The target is a MarR family transcriptional regulator from Paenibacillaceae.

Target sequence: MELNHLITSKFREIKSVLSAYLTQILPAYGISPIMMYTLEYLRKHPDSIAVDIANEFGLTRGAVTQLLDKLEEQNLVVRKPHPNSRRSLSLQVTDQGNELVNAILDAYNKKIEKLFANYSADELASLKQLLEKLPL

Starting binder sequence: SEKERKKKVFKRIMDEKVKQKKKELLEENPNGDKEEINKKLYEFSYQLYLNLMSILGFGKQDEIELYEISLKIYEKYKQ

Predicted starting complex, target first:
């Protein structure tokens, strides 16, 4: 078997493992995957409005309404007057929402650390450099 | 509609499987800690919800609604 095929098979295994990490972590925090993705997006994009969420995730207006209502119900997001528009509400992650995302990311990072536990710092640096050669 | 039919199937399977899982957990842990049993039931319900979304072809549009349904079913059967 050619070495490229063995490496590609390993990439598929890695993708499967990484995809599972979030669903293994989220039950403990009582949120769905789209709620987590939305919180991460809002932390990165201050002053986002509902239409930005709809566009980012490809959601209908009704689905965004349900999503934001659930996030607000759990005190993870609040809606405030937008600094640049009288007709729009700015979506902001609360302190509780930030704490929850940080806890989830910390748990995720611990799984990542365990995944690479057999690697030295030099090996990780070399692996990073080799992966950067891929035309992604 | 097809979506409403799939939701009815989702609700029926969730209810049947969560109910059965509770029975199994109680049989396996007849003097078991209430909190531990509820945690295992929640984790099962969460995974079942995700699996059924995939199997029945639901997407991101339906995620919150189905999550809410799964929580109500879990609450119905927790101790």
């Amino acid at each position: 078997m050619e070495l490229n095929h063995l490496i590609t098979s390993k990439f598929r295994e890695i993708k499967s493992v990484l995809s599972a990490y979030l669903t293994q972590i989220l039950p403990a925090y009582g949120i769905s995957p789209i709620m987590m993705y939305t919180l991460e997006y809002l932390r990165k994009h201050p002053d986002s409005i509902a239409v930005d969420i709809a566009n980012e995730f490809g959601l209908t207006r009704g689905a965004v309404t349900q999503l934001l209502d659930k996030l607000e119900e759990q005190n993870l997001v609040v809606r405030k007057p937008h600094p640049n528009s009288r007709r729009s509400l700015s979506l902001q992650v609360t302190d509780q929402g930030n704490e929850l995302v940080n806890a989830i990311l910390d748990a995720y990072n611990k799984k990542i650390e365990k995944l690479f536990a057999n690697y030295s710092a030099d090996e990780l640096a070399s692996l990073k450099q080799l992966l950067e050669k891929l035309p992604l | 509609s097809e979506k409403e039919r799939k939701k009815k199937v989702f609700k029926r399977i969730m209810d049947e499987k969560v109910k059965q899982k509770k029975k199994e957990l109680l049989e396996e842990n007849p003097n078991g800690d209430k909190e531990e049993i509820n945690k295992k039931l929640y984790e099962f319900s969460y995974q079942l919800y995700l699996n059924l979304m995939s199997i029945l072809g639901f997407g991101k549009q339906d995620e919150i609604e189905l999550y809410e349904i799964s929580l109500k079913i879990y609450e119905k059967y927790k101790q």

All structures and binding outcomes described here were predicted by a model rather than measured.

## Variant 1

The first changes were L50F, E63S and E68D. In the starting binder, Leu50 lay against target Thr23 and Pro33, Glu63 hydrogen-bonded to target Ser32 and the Ile34 backbone, and Glu68 formed a salt bridge with target Lys70.

The variant came out behind in the prediction, leaving the starting design as the incumbent. It could not be placed reliably on the target. Serine may be too short to replace the glutamate's hydrogen bonds, though any of the changes could have contributed.

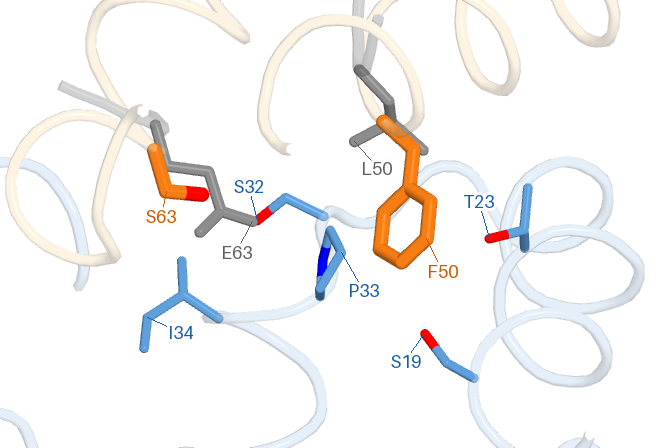
E63S and L50F near target Thr23, Ser32, Pro33 and Ile34, with old side chains gray, new ones orange and target residues blue. Only one of the repeated predictions is pictured each time, with dashes for its possible hydrogen bonds; the text goes by what most predictions agree on, which may be fewer bonds.

## Variant 2

E65Y replaced a glutamate that grazed target Gln66, and E68Q neutralized the partner of target Lys70. The pair was predicted to be strongly deleterious. With the binding geometry uncertain, a lost salt bridge and an ill-fitting tyrosine were both plausible causes.

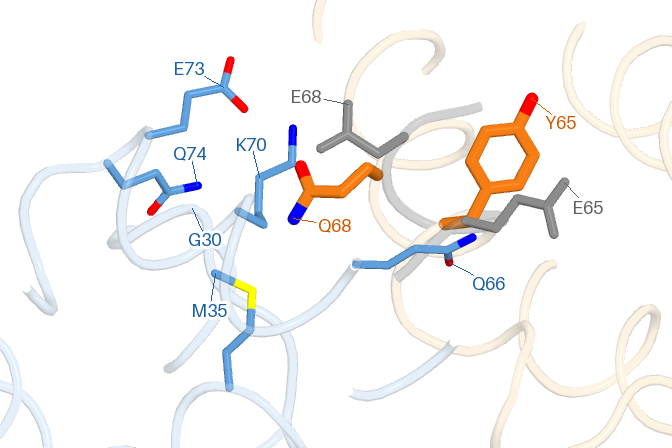
E68Q and E65Y beside target Gln66, Lys70 and Glu73.

## Variant 3

Y46F and Y67F removed the hydroxyls from two tyrosines that bonded to the target backbone, the first at Ile31 and the second at Gly30 and Ile31. Q61V replaced a glutamine bonded to target Gly58 and Thr60.

This variant was expected to be a much weaker binder, and no dependable complex emerged. Phenylalanine keeps the ring but cannot make those hydrogen bonds, so the hydroxyls may matter, although Q61V confounded the comparison.

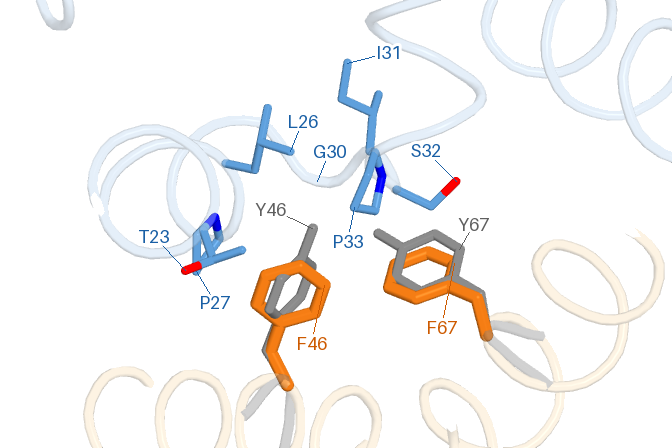
Y46F and Y67F, overlaid on the incumbent's pose, with target Pro27, Gly30 and Ile31.

## Variant 4

Q61R, Y67V and E68W altered the binder's contacts with target Gly58 to Thr60, the loop from Gly30 to Ser32, and Lys70, respectively. The set was computed to be highly unfavorable. Its placement was unresolved, but valine probably could not reach the loop, and tryptophan offers lysine no opposite charge.

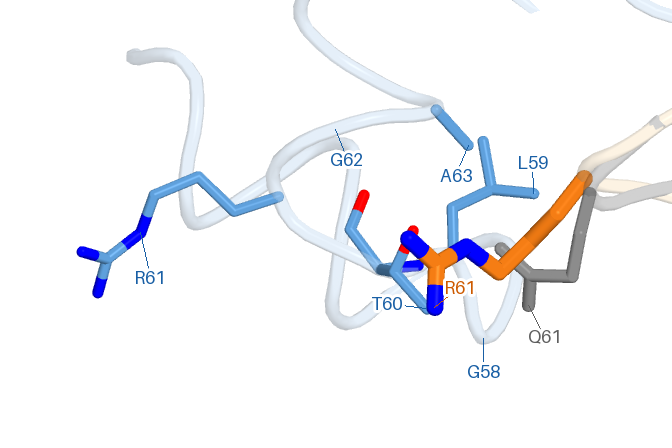
Q61R, superposed on the incumbent's pose, near target Gly58, Leu59, Thr60 and Ala63.

## Variant 5

E43F and E65V replaced glutamates that only brushed target Pro27 and Gln66, while Y67K replaced the tyrosine lying along target Gly30 to Ser32. The variant came out far behind in the prediction, without a credible docking. A flexible lysine would likely be a poor substitute for a ring that both packs and positions a hydroxyl.

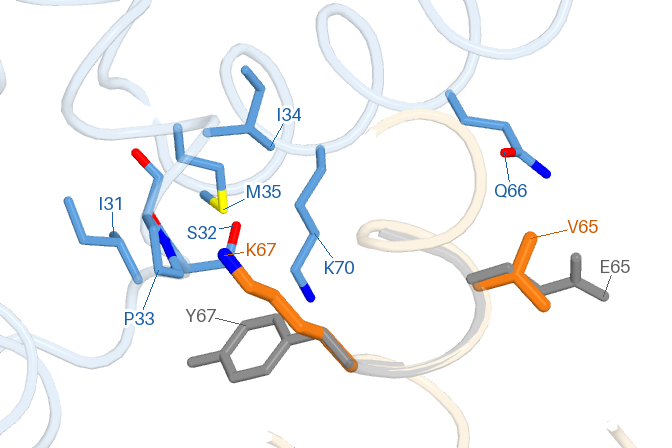
Y67K and E65V, mapped onto the incumbent's pose, with target Ile31, Ser32, Gln66 and Lys70.

## Variant 6

L50Y enlarged the binder residue facing target Thr23 and Pro33, Y67S shortened the one on the target's Gly30 loop, and E68V removed the charge opposite target Lys70. Together they were predicted to be severely deleterious. No trustworthy contacts could be read, but losing both the loop contact and the salt bridge may have been responsible.

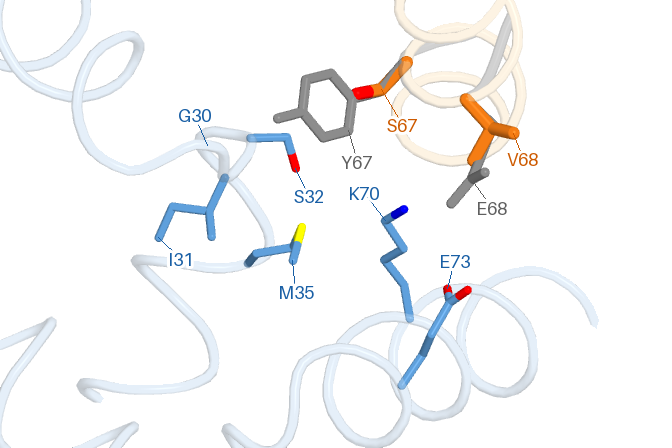
Y67S and E68V, overlaid on the incumbent's pose, near target Gly30, Ile31 and Lys70.

## Variant 7

Next came E43P, I64A and E65K. The two binder glutamates were peripheral, whereas Ile64 nestled among target Ile34, Met35, Gln66 and Leu67.

The result was expected to be a far weaker binder, and its position on the target was unclear. Alanine would probably leave that largely hydrophobic patch underfilled, and proline could separately have disturbed the binder's second helix.

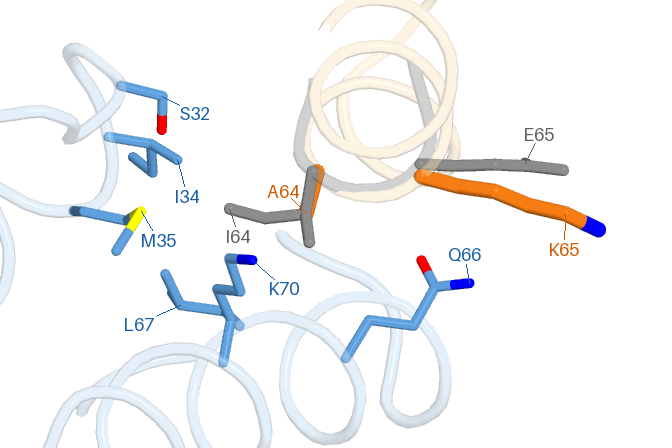
I64A and E65K, set on the incumbent's pose, with target Ile34, Met35, Gln66 and Leu67.

## Variant 8

Q61R and E65R put arginines at binder positions that had met target Thr60 and, faintly, Gln66. Y67F removed the hydroxyl directed at the target's loop backbone. The combination was computed to be very unfavorable and gave no convincing pose. The missing hydroxyl was again a suspect, as was the added positive charge on the binder's third helix.

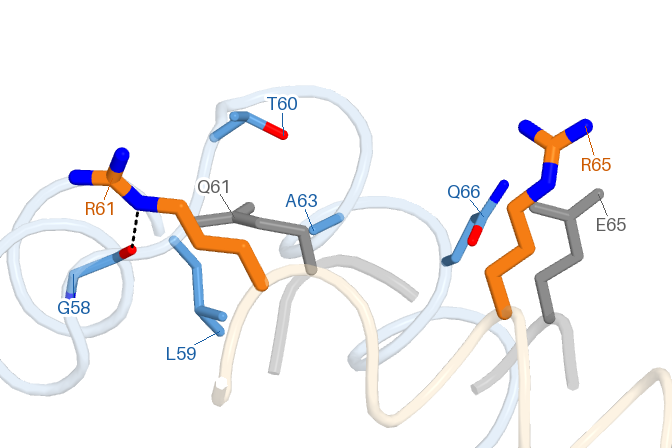
Q61R and E65R near target Leu59, Thr60, Ala63 and Gln66.

## Variant 9

Y46V removed a ring resting on target Leu26, Pro27 and Ile31, and Y67Q removed the one along target Gly30 to Ser32. The prediction put this variant far behind the starting design, still the incumbent. No reliable interface formed, perhaps because both tyrosines that held the target's Ile31 backbone were gone.

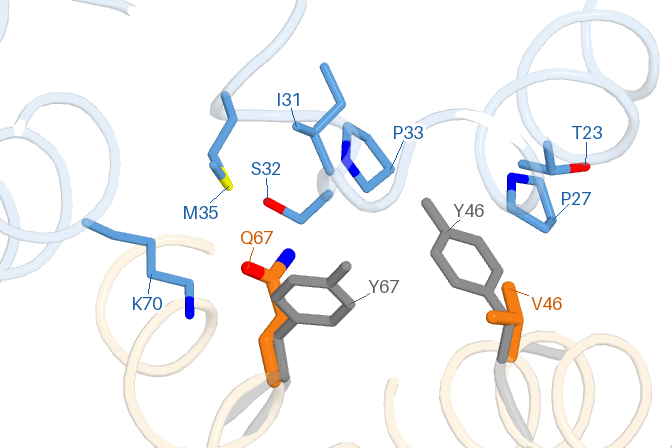
Y46V and Y67Q, superposed on the incumbent's pose, with target Pro27, Ile31 and Ser32.

## Variant 10

K60P was a single change near the start of the binder's third helix, where Lys60 hydrogen-bonded to the backbone of target Phe57. It was predicted to be beneficial, and this variant became the incumbent.

Pro60 only brushed target Leu59, and binder Gln61 lost its packing against target Thr60, so the contacts did not explain the gain. Proline often suits the first turn of a helix, and it may have steadied the local backbone.

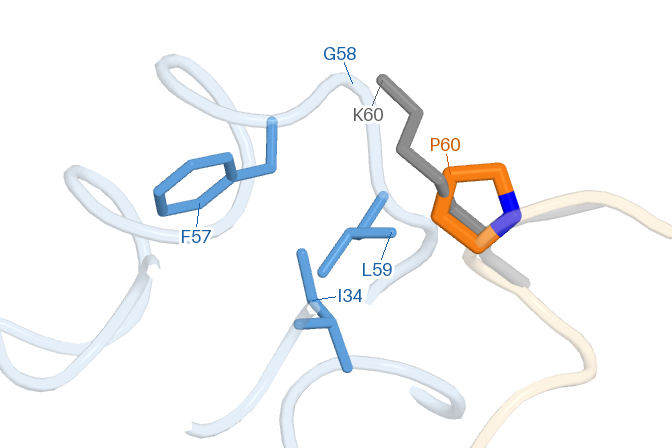
K60P beside target Phe57, Gly58 and Leu59.

## Variant 11

On the Pro60 background, Y46W replaced the tyrosine touching target Leu26 and Pro27 and bonded to the Ile31 backbone. Q61D replaced the glutamine bonded to target Gly58 and Thr60.

The variant was expected to be a much weaker binder and had no well-defined pose. Tryptophan may not reproduce the tyrosine's hydrogen-bond geometry, and the short aspartate could also have cost contacts.

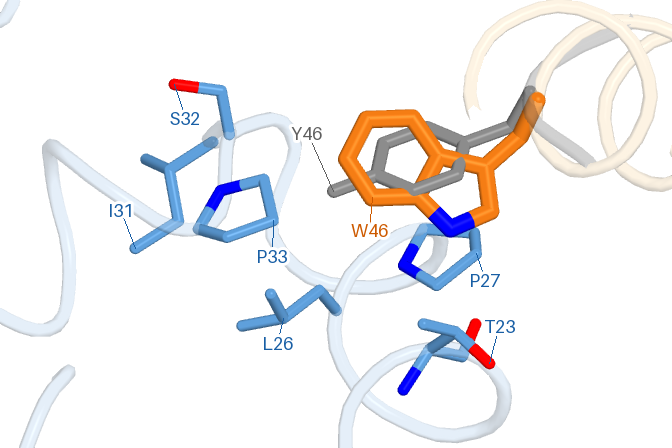
Y46W, overlaid on the incumbent's pose, near target Leu26, Pro27 and Ile31.

## Variant 12

E43T, Y49W and Q61E came together. Binder Glu43 now had no persistent target contact, Tyr49 grazed target Ser32, and Gln61 still bonded to target Gly58 and Thr60. The variant came out ahead in the prediction, and all three changes were carried forward.

Trp49 packed against target Ser32 and Pro33, and binder Pro60 settled onto target Leu59. Glu61 lost the glutamine's hydrogen bonds and only skimmed target Leu59, Ala63 and Gln66, so those bonds appeared dispensable here. The broader ring covering the loop was a likely source of the gain, but no variant isolated it.

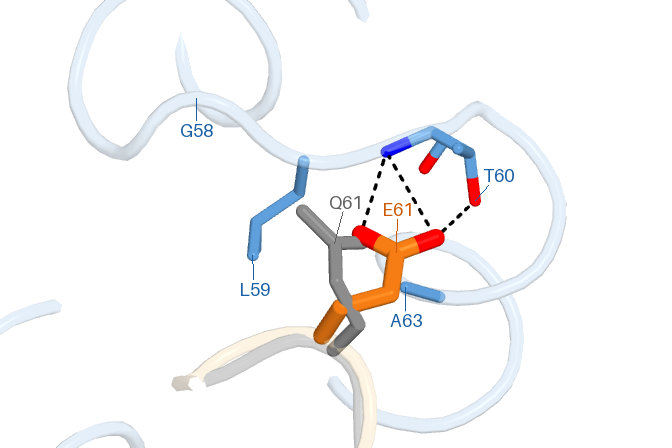
Q61E with target Gly58, Leu59, Thr60 and Ala63.

## Variant 13

W49M removed the new ring from target Ser32 and Pro33, and I64D replaced the isoleucine seated against target Ile34, Met35 and Leu67. The pair was computed to be strongly unfavorable. The model found no secure placement, plausibly because burying a carboxylate among hydrophobic groups is costly, with the lost ring perhaps adding to the penalty.

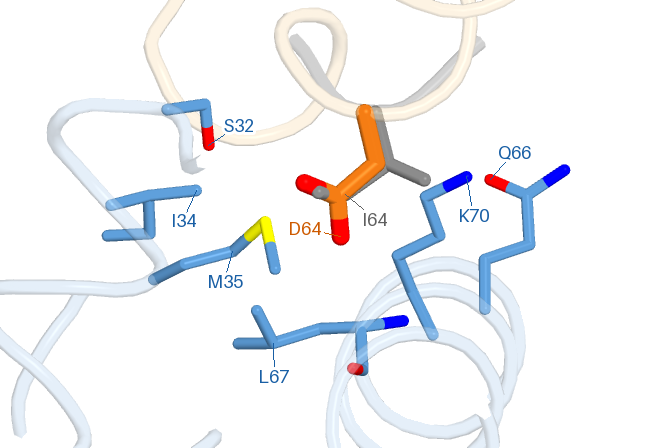
I64D, mapped onto the incumbent's pose, among target Ile34, Met35, Gln66 and Leu67.

## Variant 14

L71K changed a leucine in the binder's third helix that made glancing contact with target Lys70. It was predicted to be neutral and was not kept.

Lys71 lightly touched target Gln74. Binder Glu68 gained packing against target Lys70, while binder Tyr42 lost its hydrogen bond to target Pro27. These shifts may have offset each other, or this edge position may simply matter little.

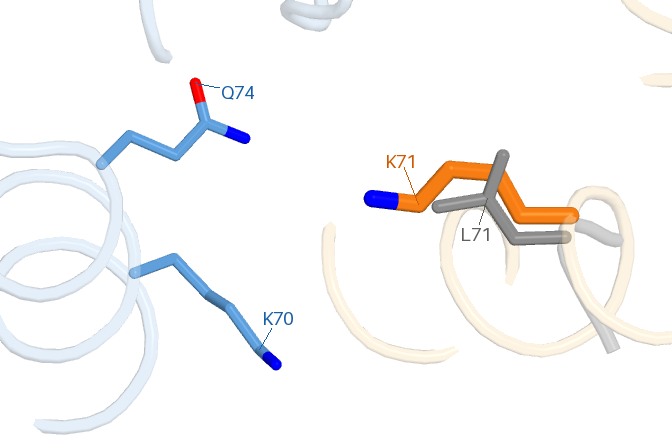
L71K beside target Lys70 and Gln74.

## Variant 15

Y42V removed a tyrosine that lay on target Pro27 and bonded to its backbone. E63K reversed the charge facing target Ser32 and Ile34, and E65S shortened a residue that grazed target Gln66.

The set was predicted to be highly deleterious, with no firm binding mode. Binder Glu63 probably caps the start of a target helix by accepting hydrogen bonds, which a lysine side chain cannot do. Losing Tyr42 may also have hurt.

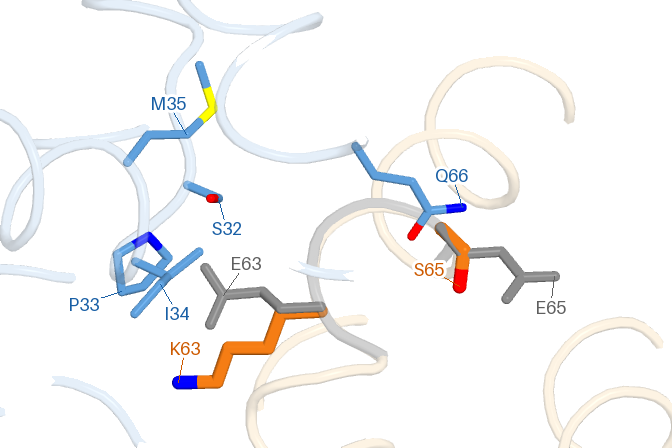
E63K and E65S, set on the incumbent's pose, with target Ser32, Pro33, Ile34 and Gln66.

## Variant 16

E61G removed a side chain loosely touching target Leu59, Ala63 and Gln66. Y67D replaced the tyrosine bonded to target Gly30 and resting on Ile31 and Ser32. The variant fell far behind in the prediction and could not be docked with confidence. Aspartate likely lacked the ring's reach and surface, and glycine may have loosened the helix.

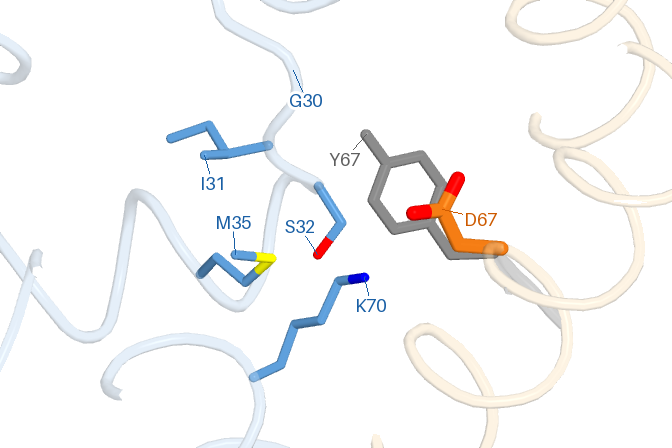
Y67D, superposed on the incumbent's pose, near target Gly30, Ile31 and Ser32.

## Variant 17

L50F enlarged the leucine against target Thr23 and Pro33, and E63K replaced the glutamate bonded to target Ser32 and Ile34. This was expected to be a far weaker binder, and its pose was uncertain. Loss of the proposed helix cap would fit variants 1 and 15 too, though crowding by phenylalanine could not be excluded.

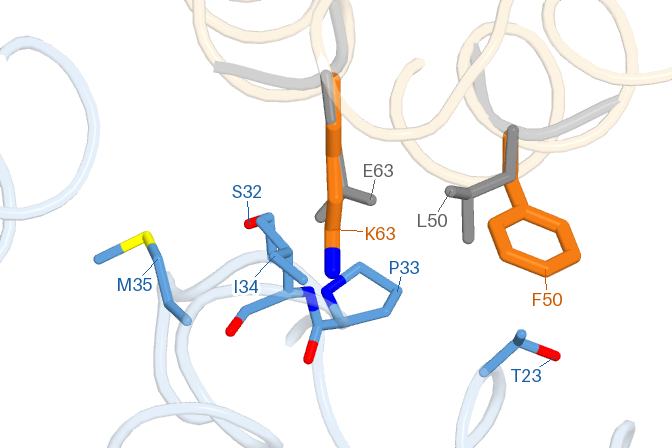
E63K and L50F, overlaid on the incumbent's pose, with target Thr23, Ser32, Pro33 and Ile34.

## Variant 18

Y42K and Y67Q replaced the tyrosines bonded to the target backbone at Pro27 and Gly30. E68Q neutralized a glutamate by then only just in contact with target Lys70. The changes were computed to be very unfavorable.

Lys42 merely brushed target Pro27, Gln67 packed only against target Ser32, and Gln68 stayed at the fringe of target Lys70. Binder Tyr46 gained contact with target Thr23, apparently too little to make up for the lost rings and their hydrogen bonds.

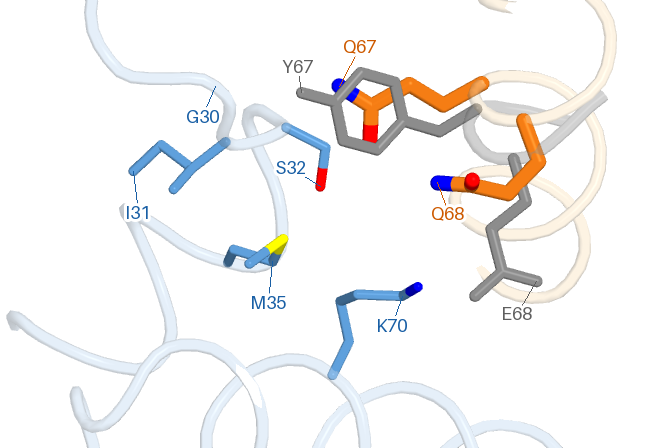
Y67Q and E68Q near target Gly30, Ile31, Ser32 and Lys70.

## Variant 19

I55K changed a residue in the binder's second helix with no lasting target contact, and E68D shortened the glutamate that grazed target Lys70. The pair was predicted to be beneficial and was kept.

Asp68 formed a salt bridge with target Lys70, and binder Tyr67 gained packing against that lysine. Lys55 made no steady contact. The shorter acid may have positioned the target lysine better, although an effect of I55K on the binder itself remained possible. E68D had also appeared in variant 1, suggesting that the setback there came from its companion changes or the different background.

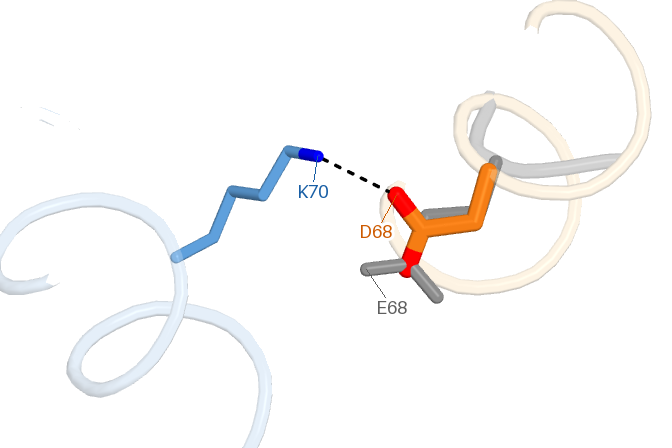
E68D beside target Lys70.

## The resulting design

Variant 19 was the best overall and came out far ahead of the starting design in the prediction, with a confidently modelled interface. It carried E43T, Y49W, I55K, K60P, Q61E and E68D.

Final binder sequence: SEKERKKKVFKRIMDEKVKQKKKELLEENPNGDKEEINKKLYTFSYQLWLNLMSKLGFGPEDEIELYDISLKIYEKYKQ

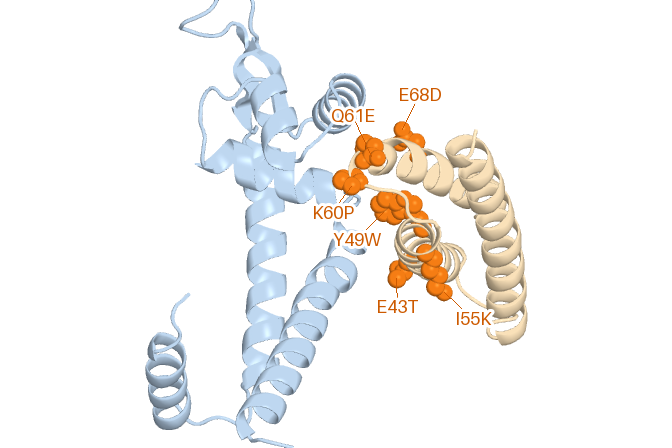
The whole final complex, with the target pale blue, the binder pale orange and side chains that differ from the start as orange spheres.

## What this target wants from a binder

The predictions favored a binder that grips the target from Pro27 to Met35, largely through its exposed backbone. That meant tyrosines at binder positions 42, 46 and 67, each supplying packing and a hydrogen bond, and glutamate at 63 to meet target Ser32 and Ile34. Aliphatic side chains completed the core, with binder Leu50 on target Thr23 and Pro33, and binder Ile64 on target Ile34, Met35 and Leu67. Every variant that altered one of these residues was computed to be unfavorable, though none was changed alone.

Around that core, the predictions favored proline at binder position 60, the only gain traced to a single change. In combination with other changes, they also favored tryptophan at 49 over target Ser32 and Pro33, and aspartate at 68 opposite target Lys70. Binder positions 43, 55, 61 and 71 each tolerated a polar or charged replacement.

The predictions argued against stripping the core tyrosines of their rings or hydroxyls, putting serine or lysine at 63, enlarging Leu50 to an aromatic residue, shrinking or charging Ile64, and giving up the negative charge at 68.